Editing a minibinder against a BrnT family toxin

The target was a BrnT family toxin from a Chloroflexota bacterium.

Target sequence: MSRYDWDQEKARVNLAKHGVSFEDAETVPGSGLARWAPDPLGHNDSARFVITGYSARGVLLVVVTSEHGPRPRIISARRATKREQHAYEARP

Starting binder sequence: MSEKEVKEAEEAFEELKKFLYENLPKSFADRMIEMIASIRNPKEKLAQIAFSRRAVLEYKKKRQ

Modelled complex:
Amino acid sequence: MSRYDWDQEKARVNLAKHGVSFEDAETVPGSGLARWAPDPLGHNDSARFVITGYSARGVLLVVVTSEHGPRPRIISARRATKREQHAYEARP
Amino acid sequence: MSEKEVKEAEEAFEELKKFLYENLPKSFADRMIEMIASIRNPKEKLAQIAFSRRAVLEYKKKRQ
Repeated sequence: MSRYDWDQEKARVNLAKHGVSFEDAETVPGSGLARWAPDPLGHNDSARFVITGYSARGVLLVVVTSEHGPRPRIISARRATKREQHAYEARP
Repeated sequence: MSEKEVKEAEEAFEELKKFLYENLPKSFADRMIEMIASIRNPKEKLAQIAFSRRAVLEYKKKRQ
């Protein structure tokens, strides 16, 4: 059972729009090398994060998650831009 | 992986926890703490701690 939940329609739209499945995206947050940034669009009782990291398929993804409810949910996922990849790889 | 490196990472983590609660809503801080606690490699944990501090400062700027 995956640690992340998501809306199946949002997953379908995201795959069509970005070419990224939420099944691949959910492999990102558990990586010890993934970088978590708190997202100002979150609420005091519903944290939101922008998580950047390599998926199990080796693709650098930017995954947005929400702590809405008892389990974290994937809201969206896309490939990192070239600028984002350079920034990710430049860190220590 | 030495006990000294593990102890250093855990001490840094304790300091980060204080910083997170002082600068983020509880729901954000709790989840970041859970994520960082799960990191077993002390060098990776130290790197994540440093990144997390910077990320929180950026969050505060954007939230203004």

All structures and binding changes described here were predicted by computation, not observed in experiments.

Each variant was built on the parent, the best design so far, initially the starting binder. The first combined S27L, R31E and A55I. Binder S27 had hydrogen-bonded to the backbone of target N44, binder R31 had formed a salt bridge with target E67, and binder A55 had touched target A37. Predicted engagement with the target faded sharply, and no reliable binding pose emerged. Placing a negative charge near target E67 may have contributed.

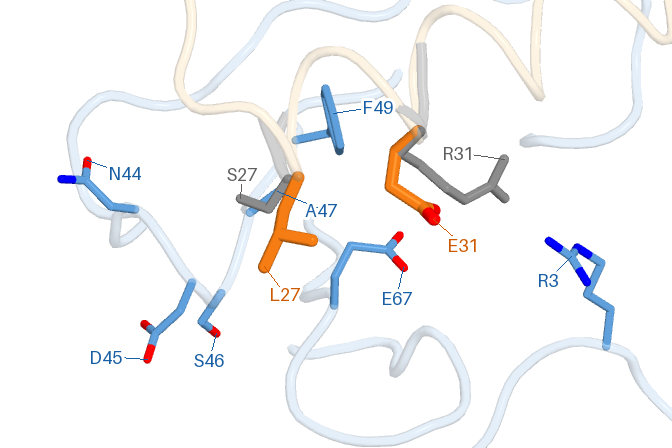
R31E and S27L are overlaid on the parent's pose near target N44 and E67, with old side chains gray, new ones orange and target residues blue. Dashes in these pictures mark polar contacts in a single prediction; a bond that most other predictions lack is treated as absent in the text.

A55V, V56L and Y59I altered the binder's third helix, where the old residues had respectively touched target A37, grazed target P38 and lain along target P38, D39 and P40. Together the edits were predicted to strongly disfavor complex formation. The binder could not be placed with confidence, perhaps because branched side chains fitted this stretch less well than a methyl group and a flat ring.

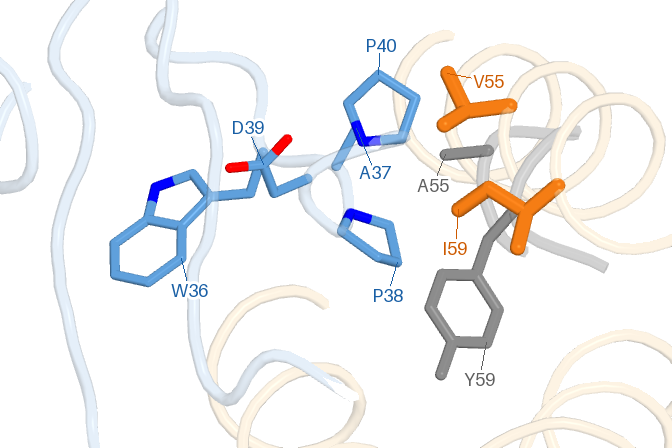
Y59I and A55V are shown beside target residues W36 to P40.

R63H changed a residue in the binder's tail that had rested on target P40. Set against the parent, the variant was a much weaker predicted binder. Histidine still touched that proline, while binder S27 lost contact with target D45. These small differences did not explain so large a drop.

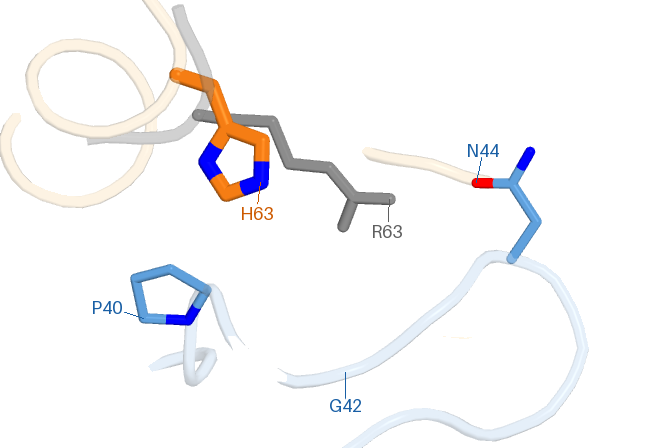
R63H is shown with target P40, G42 and N44.

Q48Y replaced a third-helix glutamine that had hydrogen-bonded to the backbone of target A34. The computed verdict for binding was severe impairment. Tyrosine instead leaned on target R35 and bonded to the backbone of target W36, and binder R63 gained a bond to the backbone of target G42. The original bond may have mattered more than these replacements.

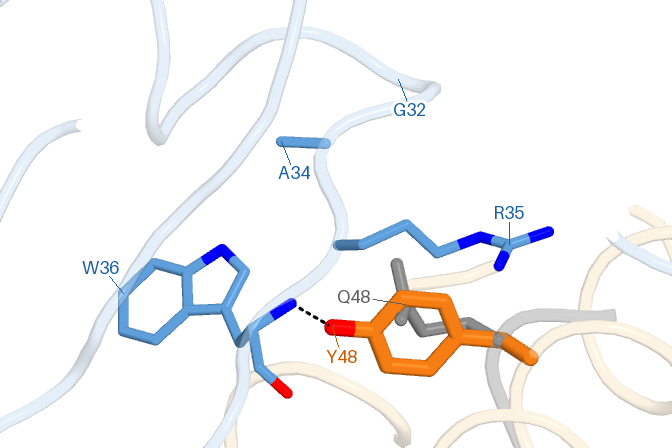
Q48Y is shown with target A34, R35 and W36.

A55M lengthened the side chain that had touched target A37. Predicted binding fell far below the parent's, with no dependable pose. Alanine may have fitted closely against this target strand, leaving little room for anything larger.

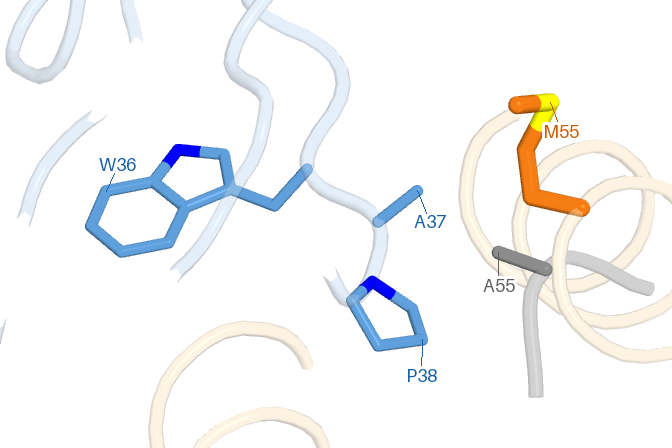
A55M is shown against target W36, A37 and P38.

S27K, R31Y and M35L all lay in the binder's second helix. The serine had met target N44 and D45, the arginine target Y4, W36, F49 and E67, and the methionine target W36. The variant was expected to bind much less strongly than the parent. Its pose was uncertain, but as with R31E, removing the charge partner of target E67 was a plausible cost.

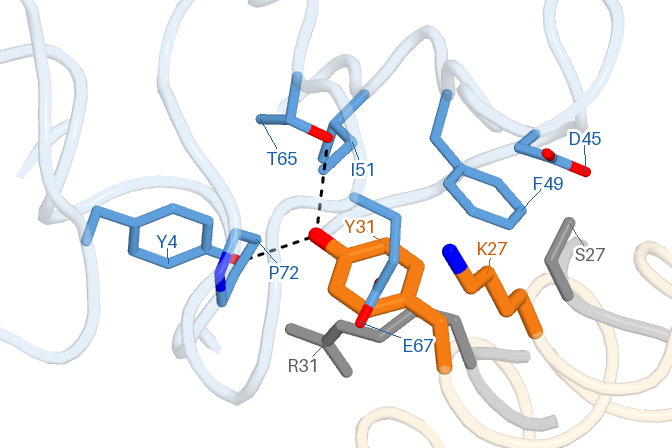
R31Y and S27K are shown with target Y4, D45, F49 and E67.

L24A, Q48E and A55T changed residues that had contacted target P38, A34 and A37, respectively. Modelled engagement weakened greatly, leaving no trustworthy pose. Alanine offers less nonpolar surface than leucine, and charged glutamate cannot donate a hydrogen bond as glutamine can, though no single edit could be blamed.

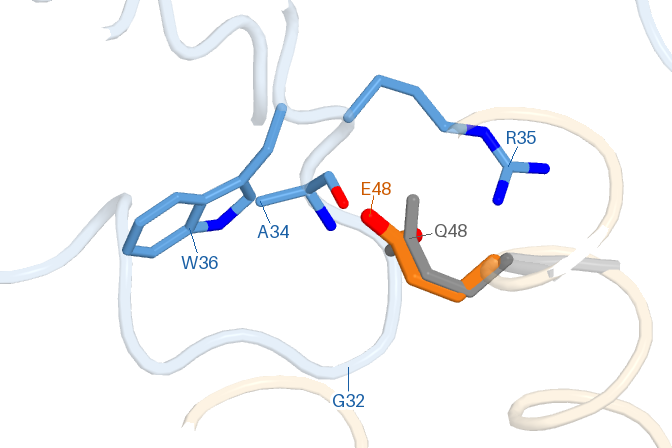
Q48E is overlaid on the parent's pose near target A34, R35 and W36.

S27G, E44S and F51K came next. Binder S27 had bonded to target N44, binder E44 had touched target L33, and binder F51 had covered target R35 and W36. In the prediction, these edits heavily disfavored complex formation. No clear pose was found. Glycine may have loosened the second helix, and lysine may have been repelled by target R35.

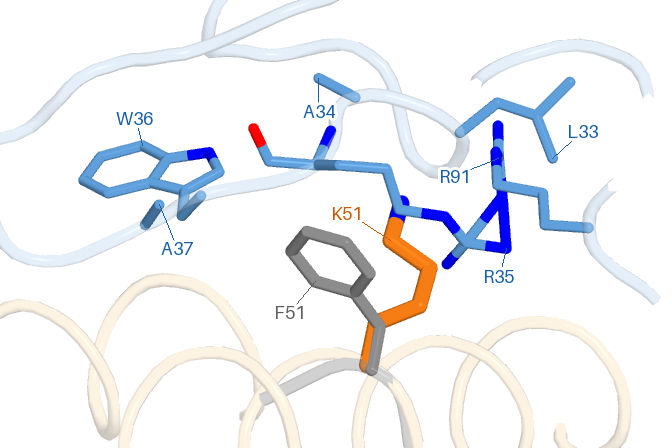
F51K is overlaid on the parent's pose near target R35, W36 and R91.

P25Q replaced a proline in the loop before the second helix, where it had touched target N44. This variant was a far weaker predicted binder than the parent, which was still the starting design. Its placement was unreliable. Proline's rigidity may have helped position the neighboring interface residues.

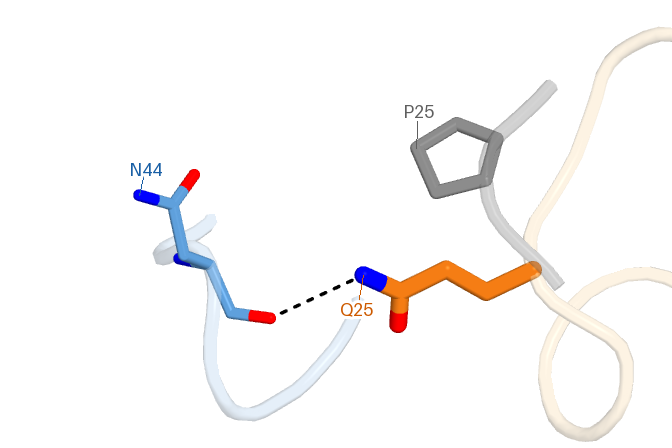
P25Q is shown beside target N44.

F28Y added a hydroxyl to a second-helix ring nestled among target P38, G42, A47 and F49. The computed verdict for binding was improvement, and this variant became the parent. Tyrosine kept those contacts and added hydrogen bonds to the backbone of target D39 and G42, while binder R63 also bonded to the latter. The hydroxyl probably satisfied polar groups in the target loop without sacrificing the ring's fit.

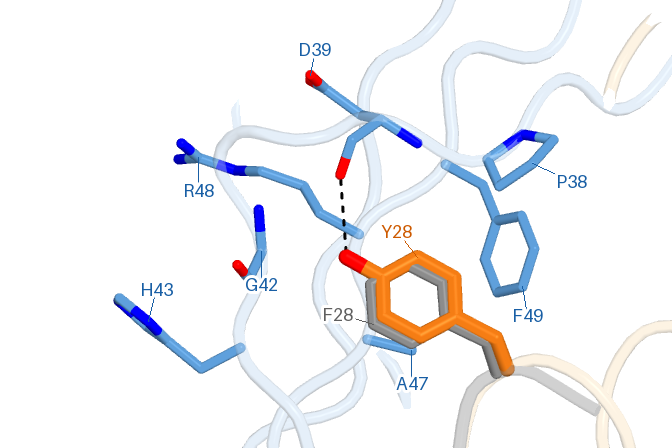
F28Y is shown among target P38, D39, G42, A47 and F49.

L24F, Y28R and A55S replaced the leucine on target P38, the newly installed tyrosine and the alanine on target A37. The prediction placed this variant far below the parent, without a credible pose. Flexible, charged arginine was probably a poor substitute for the ring, although the other edits may also have hurt.

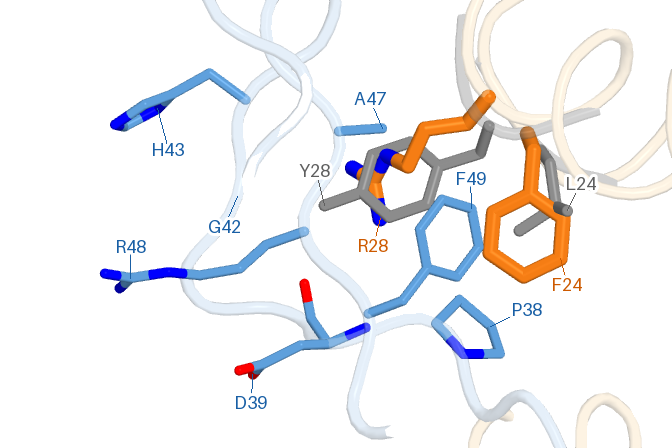
Y28R and L24F are overlaid on the parent's pose near target P38, G42 and F49.

Q48D, R54Q and Y59W changed third-helix residues that had respectively bonded to target A34, touched target P92 and lain along target P38 to P40. The variant was expected to bind less strongly than the parent. Tryptophan kept the tyrosine's contacts and added a bond to the backbone of target D39, but aspartate only grazed target A34 and R35, and glutamine made no lasting contact. The losses apparently outweighed the added bond.

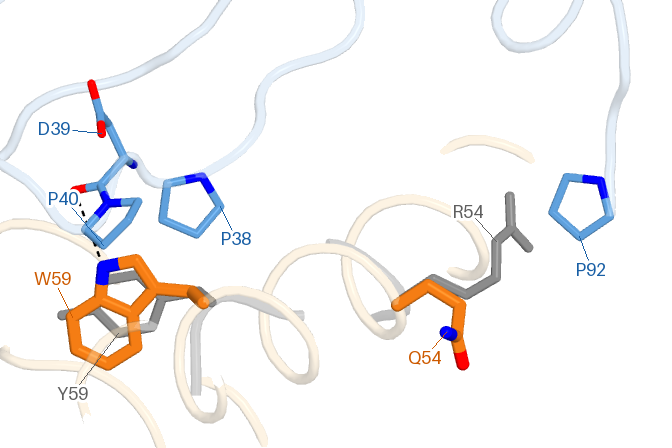
Y59W and R54Q are shown with target P38, D39, P40 and P92.

P25L, A50S and F51Y followed. Binder P25 had touched target N44, binder A50 had lacked a steady partner, and binder F51 had covered target R35 and W36. Predicted engagement faded. Leucine kept the proline's contact and serine remained unengaged, but tyrosine lost target W36. Binder L24 also left target P38, and binder Y28 lost its bonds to the target backbone, suggesting a shift in how the binder sat.

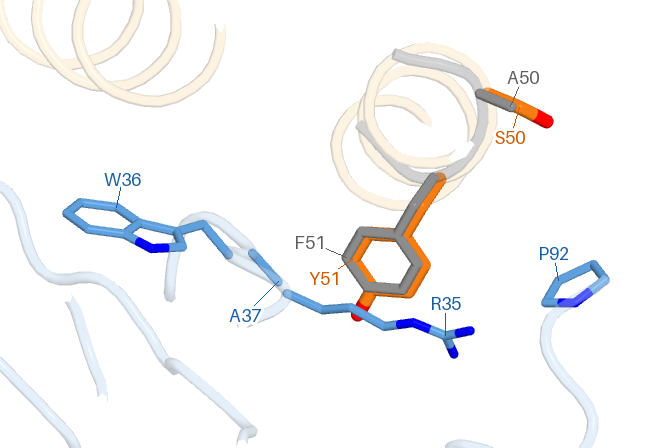
F51Y and A50S are shown with target R35, W36, A37 and P92.

L24A, M35I and Y59W altered residues that had rested on target P38, W36 and the P38 to P40 stretch, respectively. The combination was computed to strongly disfavor complex formation. Alanine lost its contact, isoleucine kept target W36, and tryptophan missed target D39. Binder P25, S27 and Y28 found new partners but gave up interactions with target N44 or D39. Shortening the leucine may have let this region slip, though that edit was not tested alone.

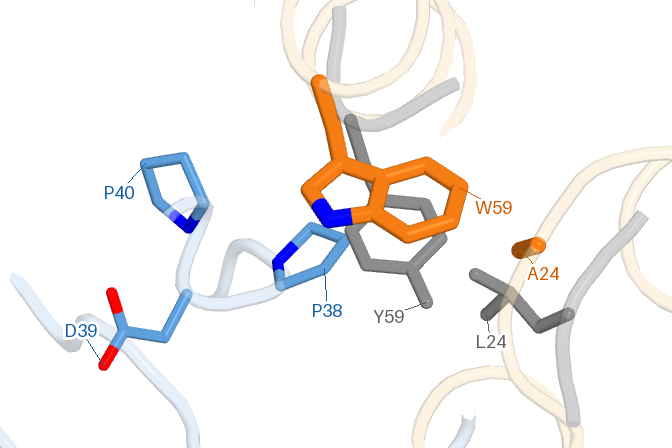
Y59W and L24A are shown with target P38, D39 and P40.

M35I, F51E and Y59F changed the methionine on target W36, the phenylalanine on target R35 and W36, and the tyrosine along target P38 to P40. Compared with the parent, the variant was a much weaker predicted binder. Binder I35 and F59 preserved their positions' contacts, whereas glutamate only brushed target R35 and R91. Binder L24 and Y28 also lost packing against target P38 and G42, respectively. Removing the ring at binder position 51 was a likely contributor.

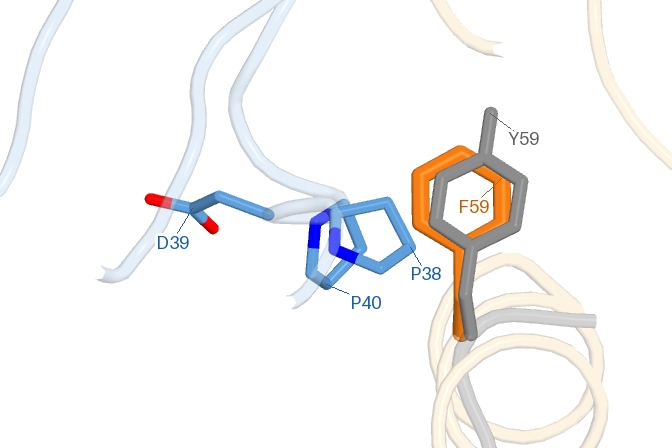
Y59F is shown along target P38, D39 and P40.

E15R, M35H and A47D placed an edit in each helix. Binder E15 had made no lasting contact, binder M35 had rested on target W36, and binder A47 had grazed target P92. The predicted verdict was improved binding, and all three edits were carried forward. Histidine stayed against target W36 while hydrogen-bonding to it and to the backbone of target A34. Binder I39 and F51 gained contacts with target G32 and A37, respectively. Since binder R15 stayed unengaged and binder D47 only brushed target R91 and P92, histidine was the most visible explanation, but its share could not be separated from the charge changes.

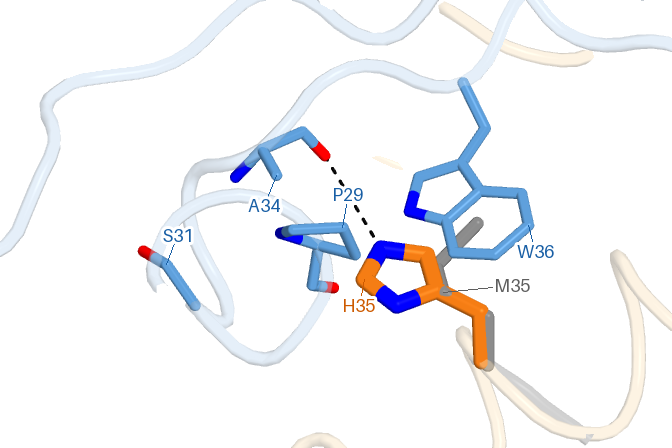
M35H is shown with target P29, S31, A34 and W36.

H35N replaced that histidine, which had bonded to target A34 and W36. Computed binding fell below the parent's. Asparagine retained the packing and hydrogen bond with target W36 but lost the bond to target A34, and binder I39 left target G32. The smaller side chain probably could not bridge both partners.

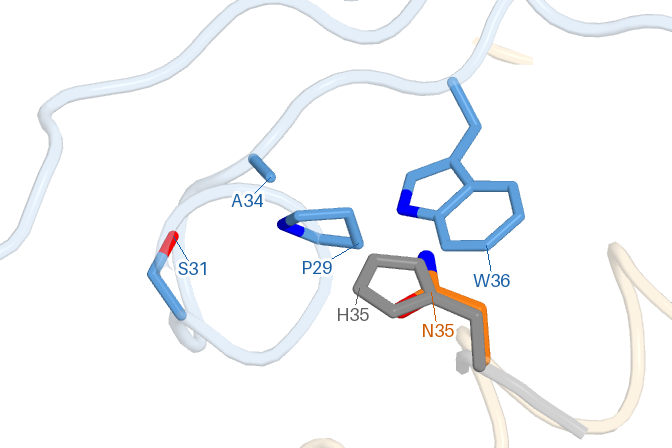
H35N is shown with target P29, S31, A34 and W36.

The best design overall carried E15R, F28Y, M35H and A47D. It had a confidently modelled interface and was predicted to bind far better than the starting binder.

Final binder sequence: MSEKEVKEAEEAFERLKKFLYENLPKSYADRMIEHIASIRNPKEKLDQIAFSRRAVLEYKKKRQ

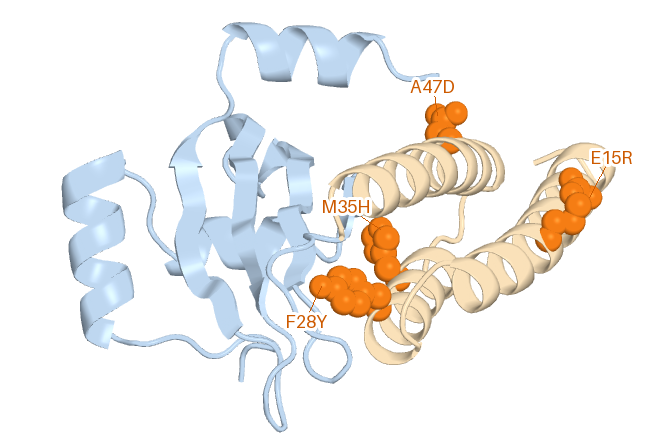
The final complex is shown with the target pale blue, the binder pale orange and the side chains that differ from the start as orange spheres.

The predictions favored a binder that covered the target's R35 to P38 strand and hydrogen-bonded to the backbone of the loops on either side. The clearest preferences were tyrosine at binder position 28 and histidine at 35, both rings that combined packing with polar bonds. Single edits also supported keeping the binder's rigid P25, hydrogen-bonding Q48, small A55 and, for unclear reasons, R63.

Combined edits gave less direct support for a nonpolar leucine at binder position 24, a small polar serine at 27, a positive arginine at 31 facing target E67, and aromatic rings at 51 and 59. The predictions argued against bulk at binder position 55, charge at 51, and trading established bonds to the target backbone for new contacts elsewhere.